# Mutating a nanobody against Protein yippee-like

The target is Protein yippee-like from Bilateria, possibly a single domain of it, and the binder is a 113-residue nanobody (VHH). All structures and outcomes here are model predictions, untested by experiment.

Target sequence: TPIIYLPRSHRTYSCVHCRAHLARHEELISKSFQGSHGRAYLFNSVVNVGCGPAEQRLLLTGLHSVADIFCQSCKTTLGWKYEQAFESSQKYKEGKFIIEMSHMVKENGWD

Starting design: EVQLVESGGGVVQPGGSLRLSCVASRISVSILIIAWYRQTPGNQRDWLATIADTGSTYYADSVKGRFTVSRDNAKNTVYLQMNSLRPEDTALYYCRDQTNGYWGQGTLVTVSS

Modelled complex:
Amino acid sequence: TPIIYLPRSHRTYSCVHCRAHLARHEELISKSFQGSHGRAYLFNSVVNVGCGPAEQRLLLTGLHSVADIFCQSCKTTLGWKYEQAFESSQKYKEGKFIIEMSHMVKENGWD
Amino acid sequence: EVQLVESGGGVVQPGGSLRLSCVASRISVSILIIAWYRQTPGNQRDWLATIADTGSTYYADSVKGRFTVSRDNAKNTVYLQMNSLRPEDTALYYCRDQTNGYWGQGTLVTVSS
């Protein structure tokens, strides 16, 4: 699968390990999530990620179906994708992606 | 030590409007996900609307088009603008810091002639 490159004129996030582009800052929904080892960002869409199988998990915000995600290029773990949320207050997350801060770096446009 | 204080509830006629406020202390609303809920006696709290820290908004179908959530970071306040109010909107309204799990005390809205 070809690697997608994001426009250099926009603020972007890249994989910390291999620098494949992951997301545009304009796709950010929230900076206020928590991953396994630190803060995590919720994105509306991402590029260059692969998804594992969906599994049900009981999170602090209720039952969700999530799939772990990884960098398509280097296979490093990134976070997860929300496949389904069962509480109405959480449905805004469906189809959205968590990337942990420790797995990404800011790259273009951050001045 | 984070506190949320709702205000702006009151009595209003059907078809009227009301703006609720949720003022946060000891934390900036700009880094929070804030949601509005309401509750009638004997029932669970119903989710109404959410505003994410980036400003993105989401609404329950029951209030979409009538209610608007917004935020003023300078006043550390999240608002719920309620228009075209109906008797079934009568409830105790709460804001919630969904980031940290804290609830406000609630503000009562009564829609009645």

Numbering is sequential along each chain and follows no antibody scheme.

The starting design sits across a target loop, L28 to F33, and a helical patch. In the binder's CDR1, I31 makes a backbone hydrogen bond to target S32, and I33 rests against target F33. In CDR2, A52, D53 and T54 meet the same loop, while Y58 lies against the target's helical Y92. Framework residues Y37 and W47 contact target S89, and W47 also reaches S88.

Each mutant is compared with the reference, the best design so far. Mutated positions always belong to the binder.

## 1. I to N at position 31

I31, in CDR1, has a backbone hydrogen bond with target S32. How does asparagine here change predicted affinity?

Result: It probably leaves it about the same, and the reference stays. N31 keeps the bond, which suggests that this contact depends little on the side chain.

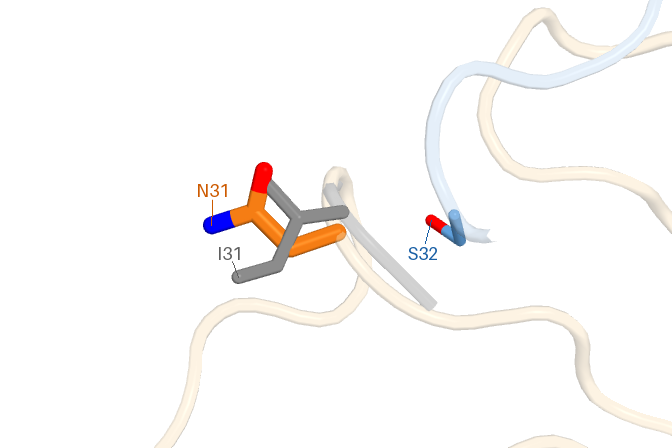
Position 31 beside target S32, with the old isoleucine gray, the new asparagine orange and the target blue. The close-ups each come from a single predicted structure, whose polar contacts are dashed; a bond that most other predictions lack is treated as absent in the text.

## 2. D to N at position 53

D53, in CDR2, hydrogen-bonds to target S30, S32 and the backbone of K31, and sits against S30. What is the effect of asparagine on modelled binding?

Result: Very unfavourable, with no reliable placement on the target. Asparagine is similar in size but uncharged, and trades an acceptor oxygen for a donor group, which may disrupt the bonding network.

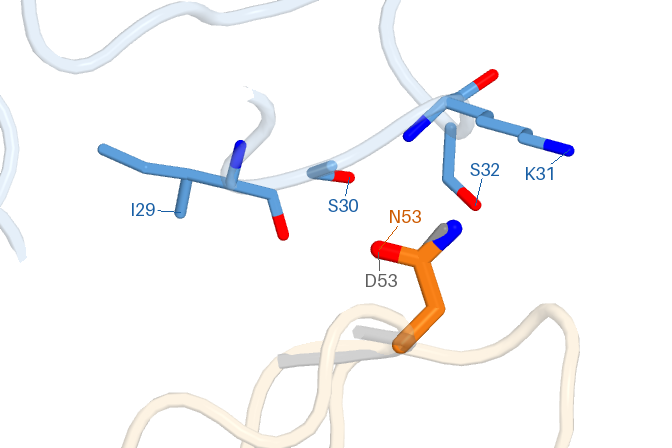
D to N at position 53, overlaid on the reference pose near target I29 to S32.

## 3. Y to P at position 58

Y58, in CDR2, lies against target Y92. Where does a proline mutant stand in predicted binding?

Result: Far behind the reference, with its position on the target uncertain. Proline removes the aromatic ring and may also distort the backbone.

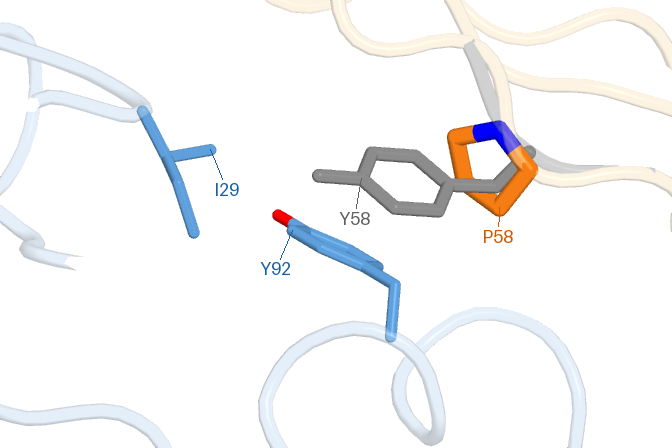
Y to P at position 58, overlaid on the reference pose near target I29 and Y92.

## 4. D to S at position 53

D53 bonds to the target loop from S30 to S32. Does serine tighten or loosen the modelled complex?

Result: It loosens it greatly, and no dependable pose emerges. A short, neutral hydroxyl probably cannot bridge the partners that a carboxylate reaches.

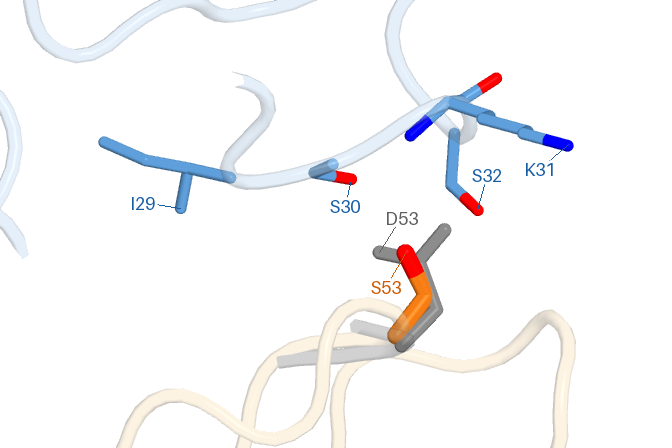
D to S at position 53, superimposed on the reference pose by target I29 to S32.

## 5. T to E at position 99

T99, in CDR3, only grazes target S32. Is glutamate predicted to harm or help the complex?

Result: Neither; it is roughly neutral and is not kept. E99 contacts target F33 and forms a salt bridge with K93. The cost of drawing charged groups out of water may offset these gains.

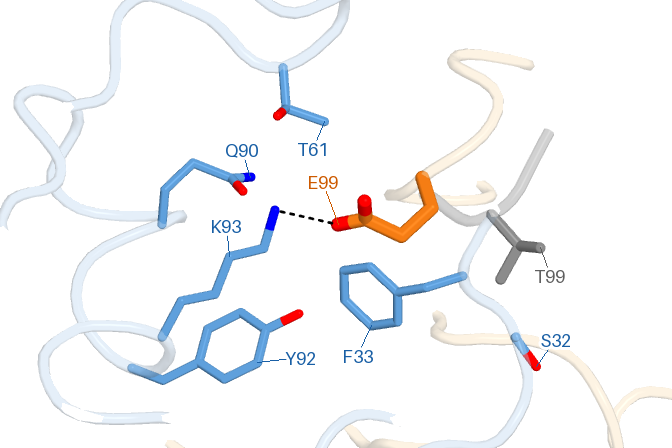
T to E at position 99, with target S32, F33, Q90 and K93 among the residues shown.

## 6. D to L at position 53

D53 is hydrogen-bonded to target S30, K31 and S32. What is leucine's predicted effect on binding?

Result: Negative, and strongly so; the model cannot place the binder with confidence. Leucine branches like aspartate, but its side chain cannot hydrogen-bond, probably leaving the loop's polar groups unsatisfied.

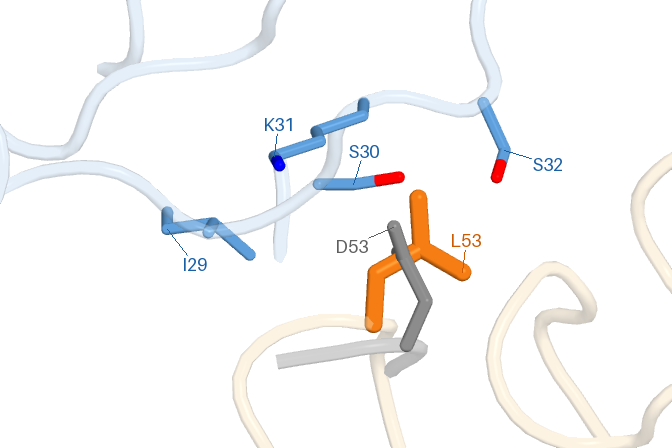
D to L at position 53, set on the reference pose beside target I29 to S32.

## 7. Y to L at position 58

The ring of Y58 meets target Y92. How does leucine change predicted affinity?

Result: It probably lowers it. L58 contacts target I29, Y92 and K96, but the interface rearranges. Binder I33 and W47 now meet Y92, and Y37 bonds to the backbone of target S89. Meanwhile W47 leaves target S88 and S89, and I31 loses its bond to S32. Leucine seems unable to hold the original arrangement as a flat ring does.

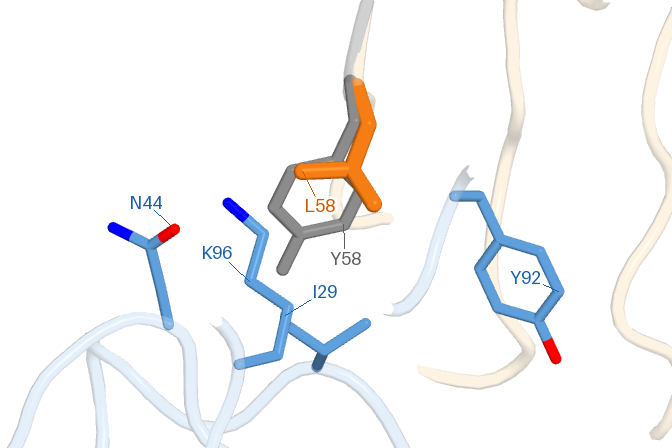
Y to L at position 58 near target I29, Y92 and K96, with the old binder overlaid on the new pose.

## 8. Y to W at position 58

Y58 rests on target Y92. How would you characterise tryptophan's effect on computed binding?

Result: Neutral, or nearly so, and the reference stands. W58 contacts target Y92 and also I29. Another aromatic ring appears to do the same job, without needing tyrosine's hydroxyl.

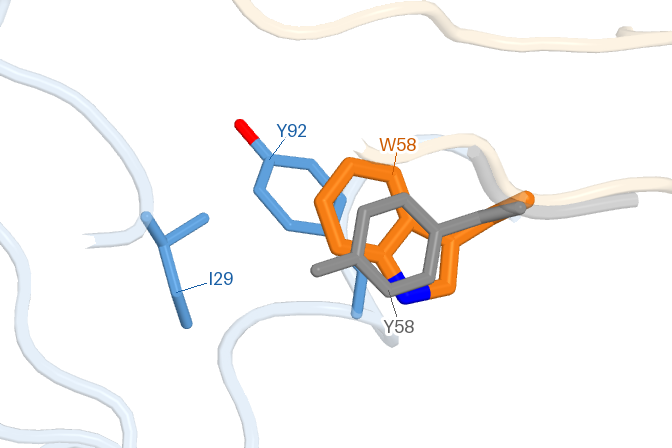
Y to W at position 58, beside target I29 and Y92.

## 9. I to G at position 33

I33, in CDR1, presses against target F33. Where does a glycine mutant stand in predicted binding?

Result: Far behind the reference, without a trustworthy pose. Glycine likely removes hydrophobic cover from the target's ring, and may make CDR1 too flexible.

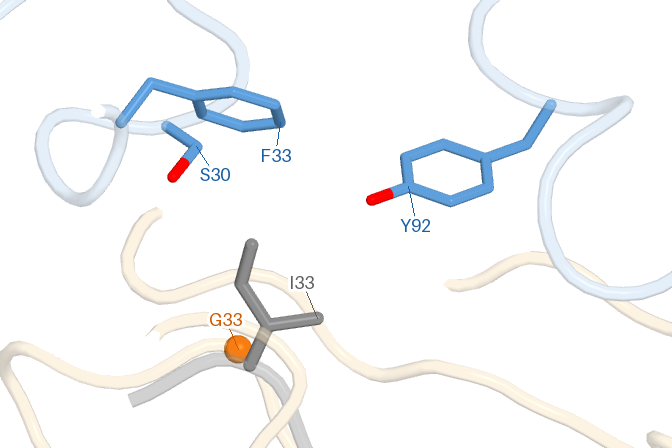
I to G at position 33, near target S30, F33 and Y92.

## 10. D to E at position 53

The carboxylate of D53 faces target S30, K31 and S32. In the model, does glutamate tighten or loosen the complex?

Result: It loosens it severely, leaving the binder's placement in doubt. The charge survives, but the side chain is a carbon longer. Taken with the other substitutions, this suggests that the site needs both aspartate's chemistry and its reach.

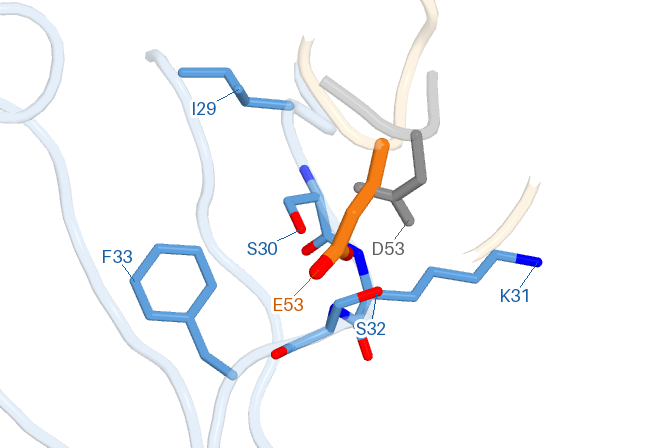
D to E at position 53, overlaid on the reference pose along target I29 to F33.

## 11. Y to M at position 58

Y58 sits against target Y92. Is methionine expected to harm or help the complex?

Result: It is very harmful, and the model settles on no convincing pose. Methionine is hydrophobic, but its flexible chain probably substitutes poorly for a rigid ring. The contacts do not explain why it fares worse than leucine.

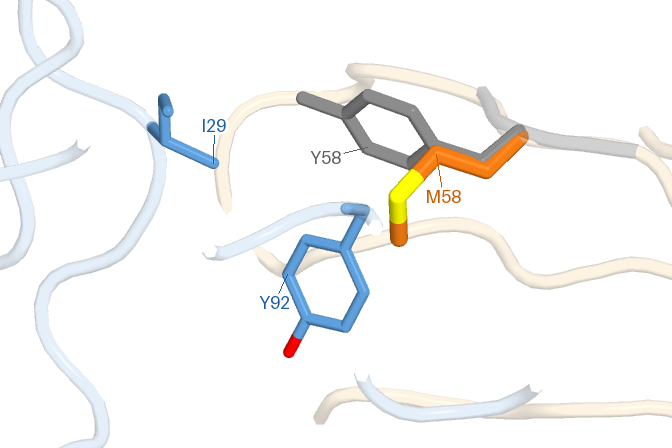
Y to M at position 58, superimposed on the reference pose by target I29 and Y92.

## 12. Y to G at position 58

Y58 provides an aromatic partner for target Y92. What is glycine's predicted effect on binding?

Result: Negative, by a wide margin, with no well-defined complex. Losing the side chain presumably leaves nothing here to support Y92.

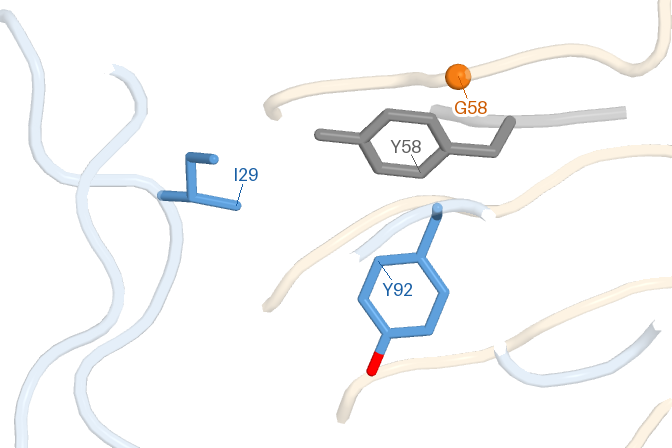
Y to G at position 58, near target I29 and Y92.

## 13. L to V at position 32

L32, in CDR1, makes no consistent contact with the target. How does valine change predicted affinity?

Result: It probably raises it, and this mutant becomes the reference. V32 only brushes target S32, too little to explain the gain. The smaller, beta-branched residue may help position its neighbours I31 and I33.

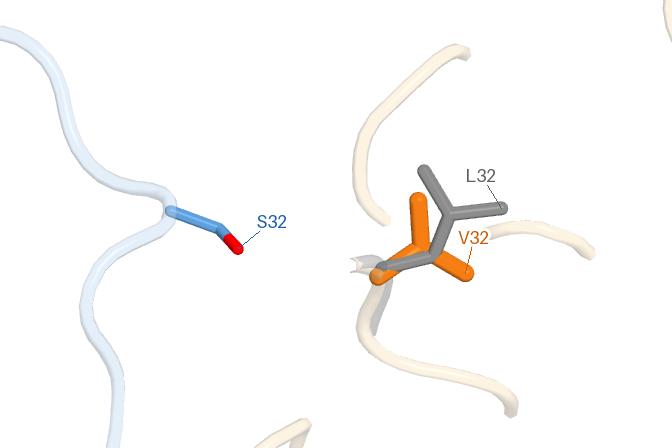
L to V at position 32, beside target S32.

## 14. T to R at position 99

In the reference, now carrying V32, T99 lightly touches target S32. What is the effect of arginine on modelled binding?

Result: Very unfavourable, although R99 lies against target S32 and hydrogen-bonds to Q34. Those contacts do not account for the drop. A bulky positive group may sit poorly near target K93, which paired with glutamate in mutant 5.

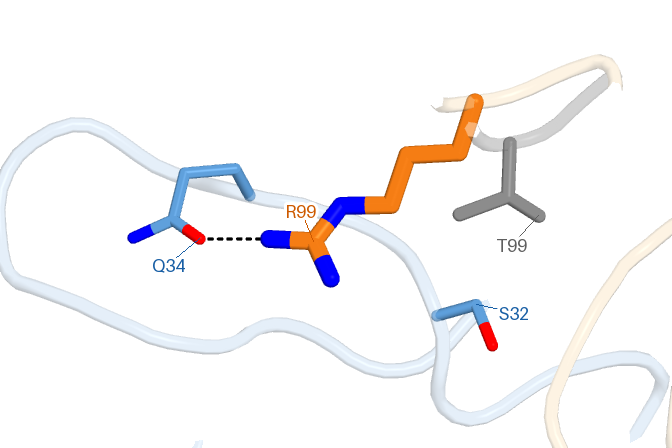
T to R at position 99, with target S32 and Q34.

## 15. S to F at position 56

S56, in CDR2, skims target I29. Where does a phenylalanine mutant stand in predicted binding?

Result: Behind the reference. F56 rests on target I29, and binder T54 gains a hydrogen bond to the backbone of target L28. However, binder Y58 loses the contact with I29 that it has in this reference, so the new ring may compete for the same surface.

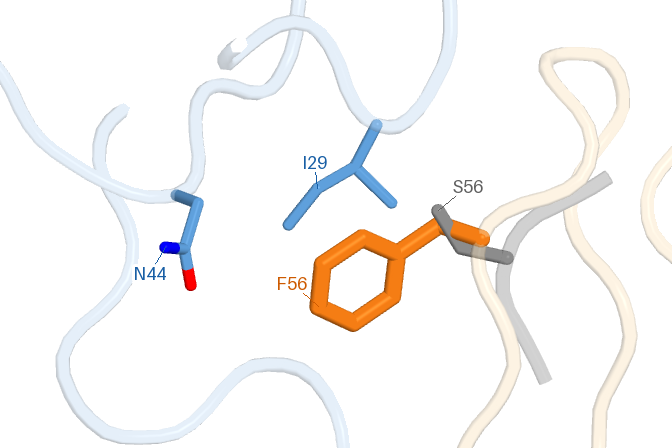
S to F at position 56, near target I29 and N44.

## 16. A to L at position 52

A52, in CDR2, sits against target I29. In the model, does leucine tighten or loosen the complex?

Result: It tightens it, and L52 joins V32 in the reference. Leucine reaches both target I29 and Y92, plausibly filling space between loop and helix. Binder I33 and D53 gain packing against target S32, and Q98 in CDR3 hydrogen-bonds to target Q90. In exchange, binder T54 parts from target L28, and Y58 from I29.

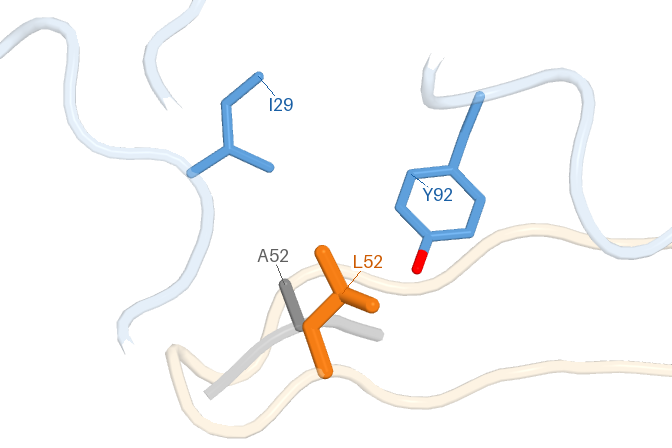
A to L at position 52, with target I29 and Y92.

## 17. S to Y at position 56

With V32 and L52 in place, S56 has no persistent target contact. Is tyrosine predicted to harm or help the complex?

Result: It helps, and Y56 is kept. Its ring lies on target I29, while binder T99 loses contact with target S32. Y58 has already left I29, so a ring here may now add coverage without competing. Tyrosine's hydroxyl may also suit the interface edge better than phenylalanine, but the differing references prevent separating these explanations.

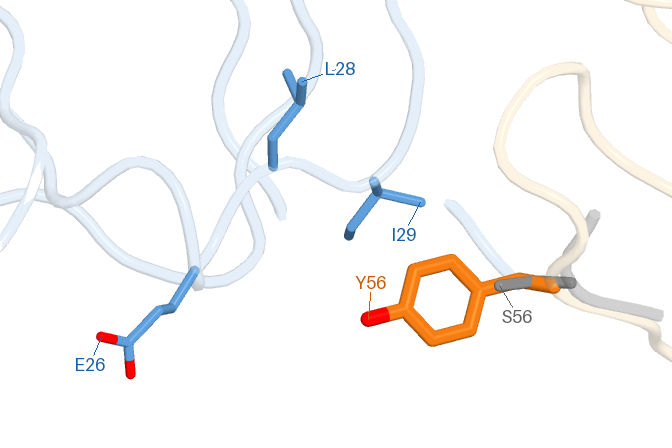
S to Y at position 56, near target E26, L28 and I29.

## What this target wants

The best design carries V32, L52 and Y56. It is predicted to bind far better than the start, with a confidently modelled interface.

Final design: EVQLVESGGGVVQPGGSLRLSCVASRISVSIVIIAWYRQTPGNQRDWLATILDTGYTYYADSVKGRFTVSRDNAKNTVYLQMNSLRPEDTALYYCRDQTNGYWGQGTLVTVSS

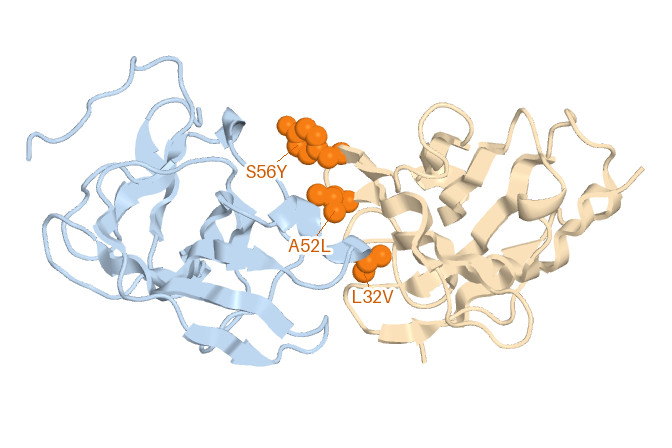
The final complex, with the target pale blue, the binder pale orange and the changed side chains as orange spheres.

The predictions favor a precise polar anchor flanked by hydrophobic packing. The anchor is binder D53, bonded to target S30, K31 and S32. Position 58 needs an aromatic ring, tyrosine or tryptophan, against target Y92, and I33 supplies hydrophobic cover for target F33.

Around these, the predictions favor valine at 32, leucine at 52 against target Y92, and, alongside that leucine, tyrosine at 56 over target I29. Binder I31, T54, W47 and Q98 complete the interface, although only I31 is varied here, and it tolerates asparagine.

The predictions argue against replacing D53, even conservatively, and against non-aromatic residues at 58, glycine at 33 and arginine at 99. Phenylalanine at 56 is also disfavored, at least with alanine at 52. Extra contacts alone, even a salt bridge, do not guarantee better predicted binding.